# Shaping a minibinder against an HTH gntR-type domain

Our target is an HTH gntR-type domain-containing protein from Bacteroidota.

The target sequence: MDFKTNKPIYQQIVDFCFSKILTHEWTADERIVSVRELSTQLAVNSRTVLKAYEYLQAEDIIYPERGMGFYLSKDAMKKVMKIQKKEFFENQLADLFNIMDLLGISMDEITERYNKLKNSSS

The starting minibinder: SMNPLEERLDDLADRYEDAISNGGDLSDLRREARQLRRDAINDPDQPAIEDTLNILDAFGEAYEKADDDAASQ

This is the structural model for those sequences.
Amino acid sequence: MDFKTNKPIYQQIVDFCFSKILTHEWTADERIVSVRELSTQLAVNSRTVLKAYEYLQAEDIIYPERGMGFYLSKDAMKKVMKIQKKEFFENQLADLFNIMDLLGISMDEITERYNKLKNSSS
Amino acid sequence: SMNPLEERLDDLADRYEDAISNGGDLSDLRREARQLRRDAINDPDQPAIEDTLNILDAFGEAYEKADDDAASQ
């Protein structure tokens, strides 16, 4: 029995980039960090960062600008939110419901914990 | 392992990014990519090397398309 969820390193780098976009640390139509700079920052092989950036480019989240490097697309936030919501509902939520069923956790308990978390942010 | 083809691949990837950042021509890089793909045919790491070369090709195509769009403005 294997409890370990293996996510490829390049996908973890994609999630890091999604986080930068969702928190507005990367801004639409501005240059983003280079492959070399990010590989140094994260201490990962630059080929792995390159694979992550290719995924982002294939989704039209980033684009190359000749002589300027990579830029964040105008619609990047919208696209990232769509991707992340789809992943949440199709995979993360499904896994959560399975675990809740196994452990006997109710939606009422989830609601209580969610409300407690929201109140702690004030 | 000390695989010189993987070292060439890393150098090629760095030079691709440099070209994107500095506006360089991709002709020499595309030629080197074709040579590396050929040299890697019998290498045990060929599938991983080819995967990276395909990624660089996709960046090169996007780079050339961005230039064409700018020129048509």

Every structure and outcome here comes from computed predictions, not from measurements.

## Around the target's Gly67 loop and Leu50

We begin with a mutant that changes two binder residues, S21M and D51E. Ser21, on helix 1, shares a backbone hydrogen bond with the target's Met68, and Asp51, on helix 3, forms a salt bridge with the target's Lys51.

The pair is predicted to be helpful, so this becomes the parent sequence, the one we build on. Glu51 keeps the bridge and also rests against the lysine, while Met21 only grazes the target. Glutamate's longer reach may help, but we cannot separate the two mutations.

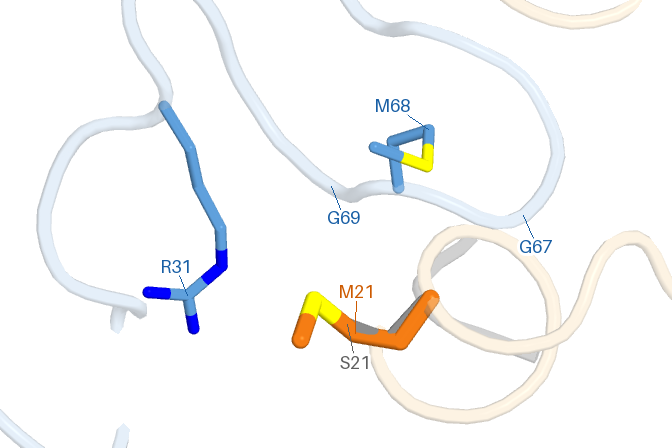
Here is S21M, with the old side chain in gray, the new one in orange, and the target's Arg31, Gly67, Met68 and Gly69 in blue. In every panel, a dashed line is a polar contact in that particular model; the text goes by what most predictions agree on, which may be fewer bonds.

Next come I20V and F59L. The binder's Ile20 touches the target's Pro64 and Gly69 and bonds to the backbone of Gly67. The binder's Phe59 spreads across target residues Leu50, Tyr53, Glu54, Gln57 and Phe70.

This mutant is more likely to bind, by the model, and we keep both mutations. Val20 makes backbone hydrogen bonds with the target's Gly67, Met68 and Gly69. Leu59 covers less ground, but the binder's Tyr16 now reaches the target's Leu50 and Phe70. Perhaps smaller side chains let their neighbors settle closer.

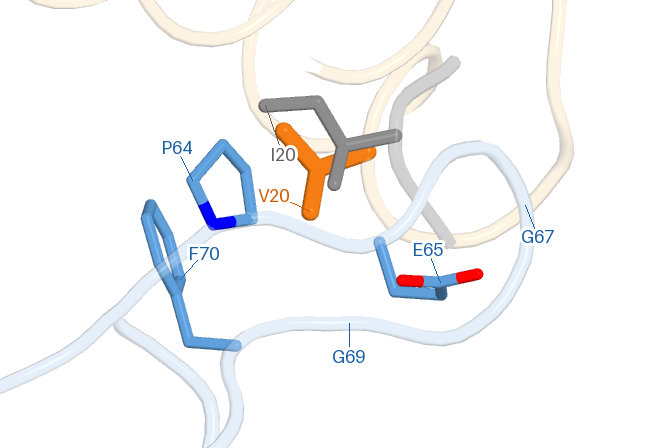
We see I20V beside the target's Pro64, Gly67, Gly69 and Phe70.

Now take L59H, which replaces a binder leucine lying against the target's Leu50 and Glu54.

It is predicted to be very harmful, and we keep leucine. The model cannot place the binder reliably, so we have no new contacts to inspect. A reasonable inference is that polar histidine sits poorly against the target's hydrophobic Leu50.

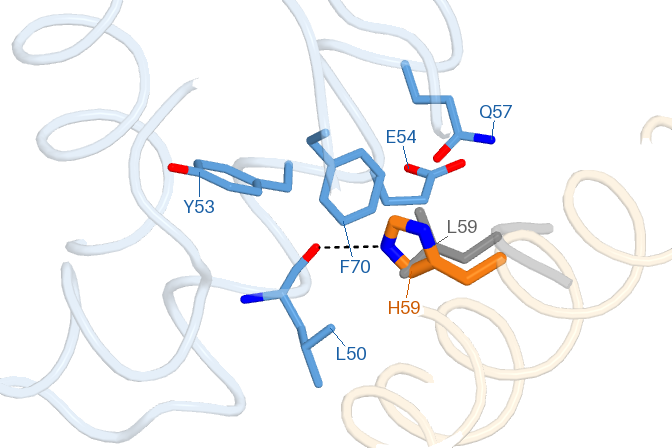
L59H appears among the target's Leu50, Tyr53, Glu54, Gln57 and Phe70.

What about A19Y with E51S? The binder's Ala19 just brushes the target's Gly67, and its Glu51 pairs with the target's Lys51.

By the model, this mutant is far less likely to bind, and the parent sequence stands. No dependable arrangement emerges. Serine cannot make the salt bridge, and tyrosine may be too bulky for its surroundings; either could be responsible.

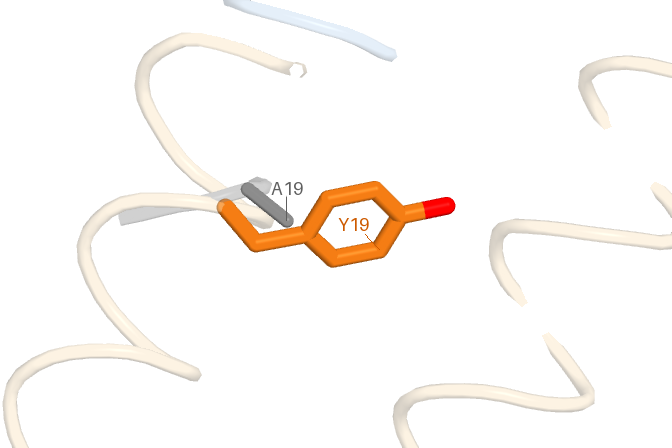
This view shows A19Y, with no target residue near enough to draw.

We turn to A13I, on helix 1, where the binder's alanine hardly reaches the target's Leu50.

The mutation is predicted to be helpful and joins the parent sequence. Ile13 nestles against the target's Arg47 and Leu50. Since it arrives alone, we can credit it, and the likely reason is that a larger hydrophobic side chain fills space alanine leaves empty.

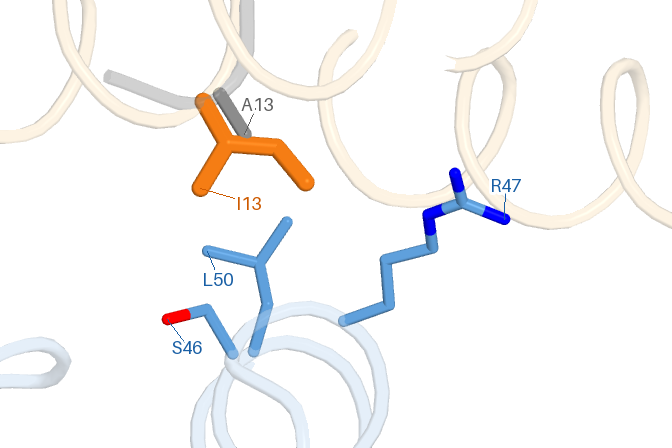
A13I is shown with the target's Ser46, Arg47 and Leu50.

Back on helix 3, we combine E51Q and L59K. Glu51 has its salt bridge to the target's Lys51, and Leu59 now contacts the target's Leu50, Glu54 and Gln57.

The combination is predicted to be severely harmful, and we drop it. The model finds no convincing way to seat the binder. You might expect lysine to pair with the target's Glu54, but burying a charge beside Leu50 probably costs more. Glutamine also removes the charge at binder position 51, so the blame may be shared.

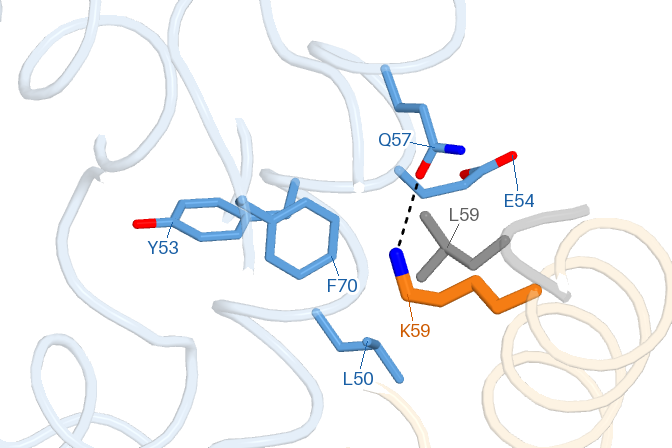
Here L59K faces the target's Leu50, Tyr53, Glu54, Gln57 and Phe70.

## Side chains facing the target's Arg47, Pro64 and Phe70

Our next mutation is L9I, at a binder leucine that leans on the target's Arg47.

It is predicted to be harmless, with no real gain, so Leu9 stays. Isoleucine touches the same arginine, which suggests that either hydrophobic shape can lie along its carbon chain.

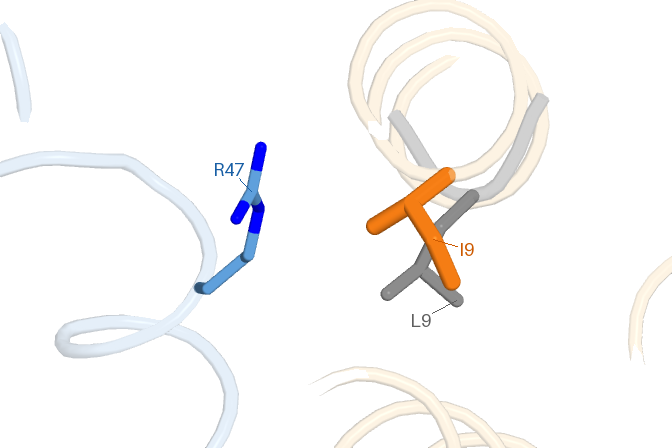
L9I is drawn next to the target's Arg47.

Consider Y63E. The binder's Tyr63, on helix 3, lies against the target's Pro64 and Arg66.

This mutant is much less likely to bind, by the model, and we retain tyrosine. The binder's placement becomes uncertain. An acid near arginine sounds attractive, but it apparently cannot replace a broad ring that covers both proline and arginine.

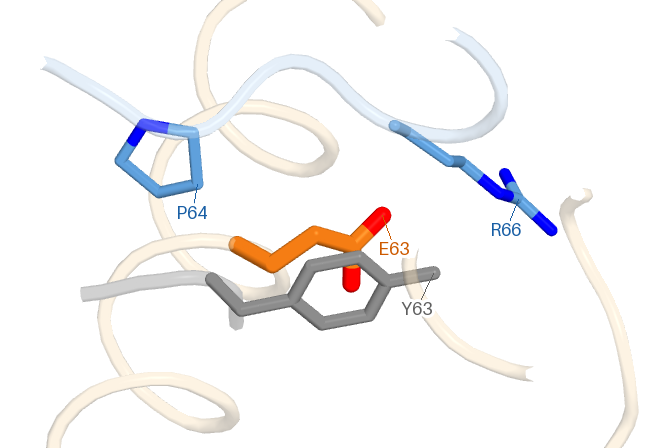
We see Y63E with the target's Pro64 and Arg66.

With V20L, we revisit the binder valine that touches the target's Gly69 and Phe70 and bonds to its backbone from Gly67 through Gly69.

The model finds this about as likely to bind as the parent sequence, which we keep. Leu20 gains contact with the target's Pro64 but gives up the hydrogen bond to Gly69. Extra packing may roughly offset the poorer backbone pairing.

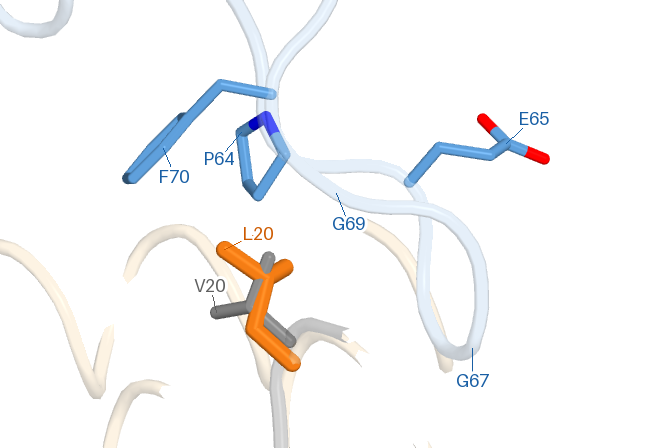
V20L sits beside the target's Pro64, Gly67, Gly69 and Phe70.

Now we pair Y16F with L59F. The binder's Tyr16 rests on the target's Leu50 and Phe70, and its Leu59 on the target's Leu50, Glu54 and Gln57.

Together they are predicted to be harmful, and neither is kept. Phe59 adds contact with the target's Tyr53 and Phe70, yet the binder's Phe16 scarcely meets the target, and its Val20 loses the hydrogen bond to the target's Gly69. The ring at 59 may crowd its neighbors, though the missing hydroxyl at 16 could also matter.

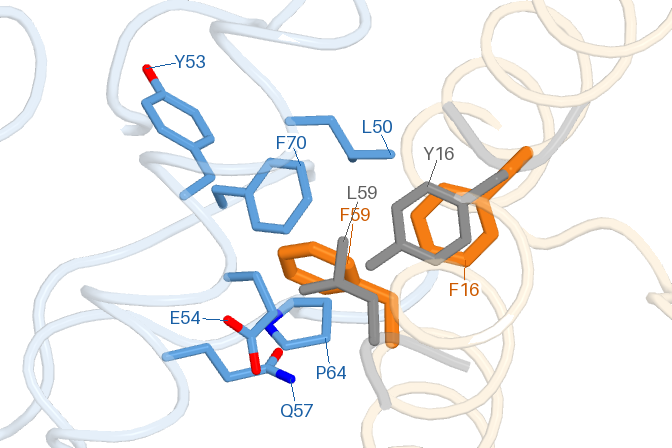
Y16F and L59F appear with target residues including Leu50, Tyr53 and Phe70.

## The target's Ser34 region and neighboring helices

Next is E17D. The binder's Glu17 lies along the target's Ser34, Val35 and Arg36, hydrogen bonding to the backbone of the latter two.

The mutant is more likely to bind, by the model, and becomes the parent sequence. Asp17 preserves those bonds and adds one to the target's Ser34, while the binder's Ile13, Val20 and Met21 all gain packing. The shorter acid plausibly lets helix 1 sit more snugly.

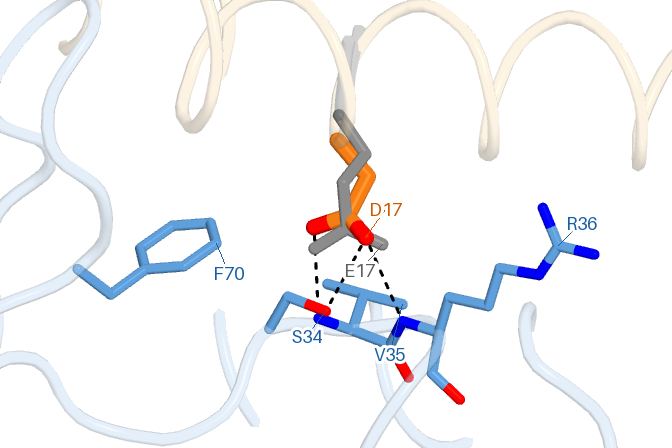
E17D is shown with the target's Ser34, Val35, Arg36 and Phe70.

Near the start of helix 1, E6N replaces a binder glutamate that touches the target's Arg47 and forms a salt bridge with it.

This is predicted to be harmless, and the parent sequence is unchanged. Asn6 hydrogen bonds to the same arginine. Either that compensates, or the salt bridge contributes little to begin with.

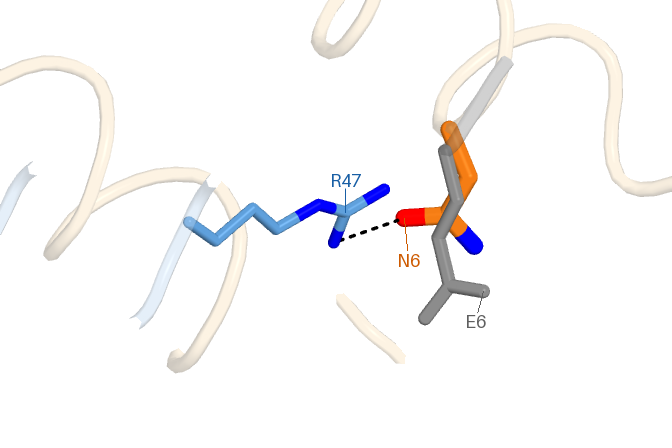
Here is E6N beside the target's Arg47.

Then we have I13R with A66F. The binder's Ile13 fits against the target's Ser46, Arg47 and Leu50, while its Ala66 only skims the target's Pro64.

The pair is predicted to be strongly harmful and is set aside. The model offers no trustworthy complex. Arginine would put a positive charge into a hydrophobic contact beside the target's Arg47, a likely problem, although we cannot rule out the added bulk of Phe66.

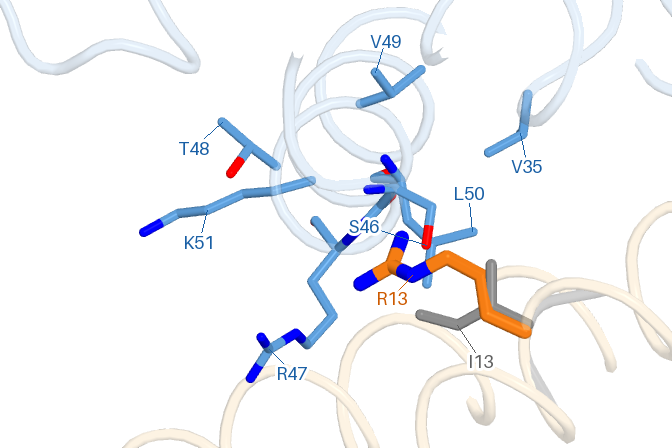
I13R is overlaid on the parent sequence's pose, near target residues including Val35, Ser46, Arg47 and Leu50.

## Around the target's Arg66 and Arg47

This mutant combines Y16M and Y63E. The binder's Tyr16 contacts the target's Leu50 and Phe70. Its Tyr63 covers the target's Pro64 and Arg66 and hydrogen bonds to that arginine.

Binding is far less likely, by the model, so both tyrosines stay. Met16 finds no lasting contact. Glu63 still touches the target's Arg66 but leaves Pro64, and the binder's Asp67 loses its salt bridge to that arginine. Given what we saw with Y63E alone, we cannot tell how much Y16M adds.

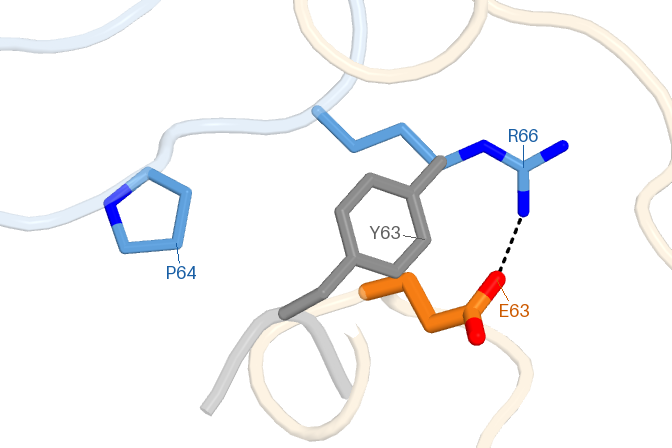
This view shows Y63E against the target's Pro64 and Arg66.

In the loop after helix 1, we try D25E. The binder's Asp25 makes only glancing contact with the target's Arg66.

The mutation is predicted to be harmless but no improvement, and we leave it behind. Glu25 does form a salt bridge with the arginine. On a loop, competition from water and lost flexibility may cancel the benefit.

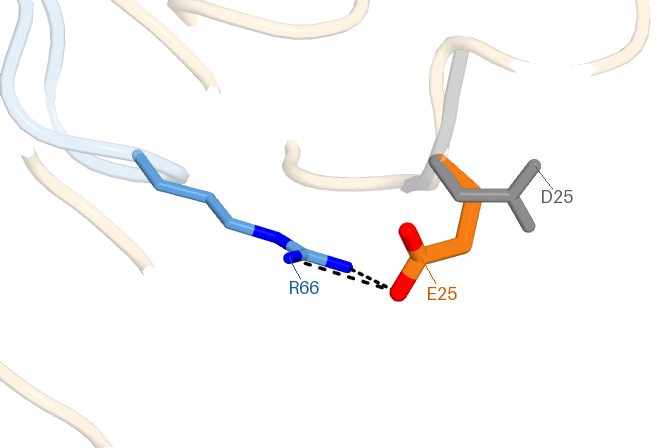
D25E is drawn with the target's Arg66.

Now for L9K and A58V. The binder's Leu9 lies along the target's Arg47, and its Ala58 sits at the fringe of the target's Glu54 and Gln57.

By the model, this mutant is less likely to bind, and we do not keep it. Val58 gains contact with the target's Glu54, but Lys9 puts a positive charge near the target's Arg47, whose salt bridges to the binder's Glu6 and Asp10 disappear. Repulsion is a plausible cause, though neither mutation is tested alone.

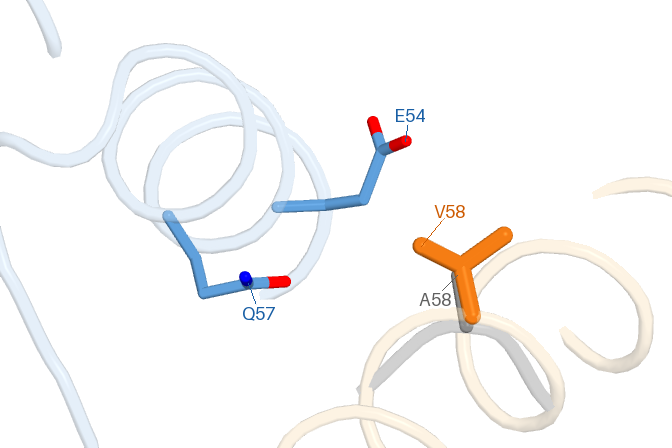
A58V appears beside the target's Glu54 and Gln57.

Where helix 1 meets the loop, we make N22E and G23K. The binder's Asn22 and Gly23 both lightly brush the target's Gly67, and Gly23 also grazes the target's Arg66.

These are predicted to be very harmful, and the parent sequence stands. Glu22 remains peripheral, Lys23 presses against the target's Arg66 and Gly67, and the binder's Met21 loses contact with the target's Ser34. Those changes hardly explain so large a drop. Possibly the turn needs glycine's flexibility.

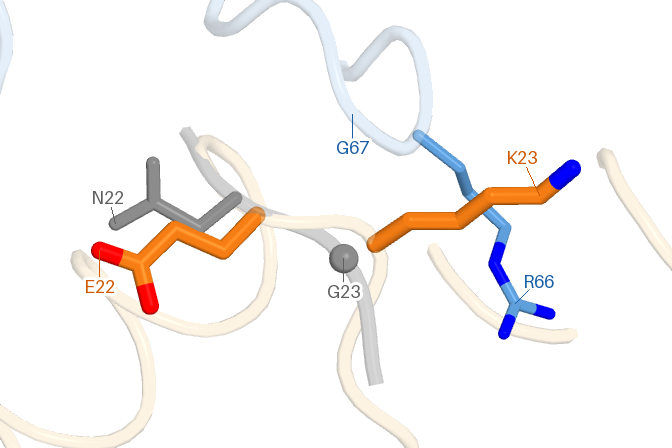
N22E and G23K are shown with the target's Arg66 and Gly67.

What happens with E6K? Again we start from the binder's Glu6, touching the target's Arg47 and paired with its charge.

The mutant is about equally likely to bind, by the model, so Glu6 remains. Lys6 sits close to the arginine despite their like charges. Taken with E6N, this suggests a forgiving position, perhaps because water screens the charges there.

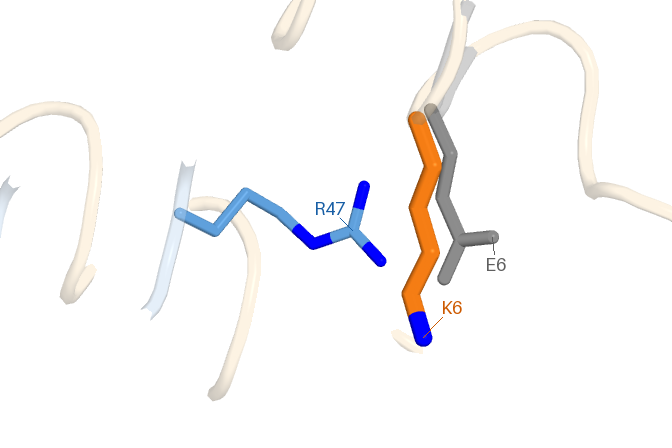
We see E6K next to the target's Arg47.

## The interface as a whole

Our best design carries A13I, E17D, I20V, S21M, D51E and F59L. By the model, it is far more likely to bind than the starting minibinder, and its interface is predicted with confidence.

Its sequence is: SMNPLEERLDDLIDRYDDAVMNGGDLSDLRREARQLRRDAINDPDQPAIEETLNILDALGEAYEKADDDAASQ

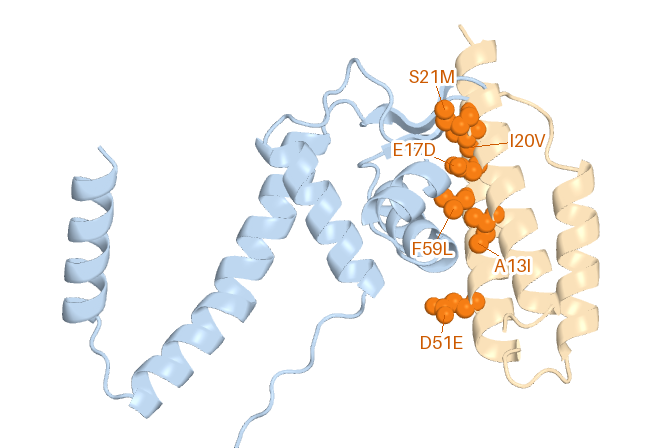
The whole complex shows the target in pale blue and the binder in pale orange, with side chains that differ from the start as orange spheres.

So what does this target want? The predictions favor hydrophobic cover for its Leu50, supplied by the binder's Ile13, Tyr16, Ile55, Leu56 and Leu59. Isoleucine beats alanine at 13. Leucine looks preferable to phenylalanine at 59, although that comparison always involves another mutation.

They also favor a close fit to the target's backbone. That means a short acid, aspartate, at binder position 17 for the target's Ser34 through Arg36, and valine or leucine at position 20, where the binder's backbone pairs with the target's around Gly67. Tyrosine at binder position 63 suits the target's Pro64 and Arg66.

Around these, the binder's Asp10, Glu51 and Asp67 meet the target's Arg47, Lys51 and Arg66, respectively. Their separate worth is untested, and positions 6 and 25 remind us that a modelled salt bridge can make little difference.

Finally, the predictions argue against histidine at binder position 59 and glutamate at 63. Less certainly, because the evidence comes from paired mutations, they favor keeping positive charge out of positions 9, 13 and 59, keeping position 19 small, and leaving the turn at Asn22 and Gly23 alone.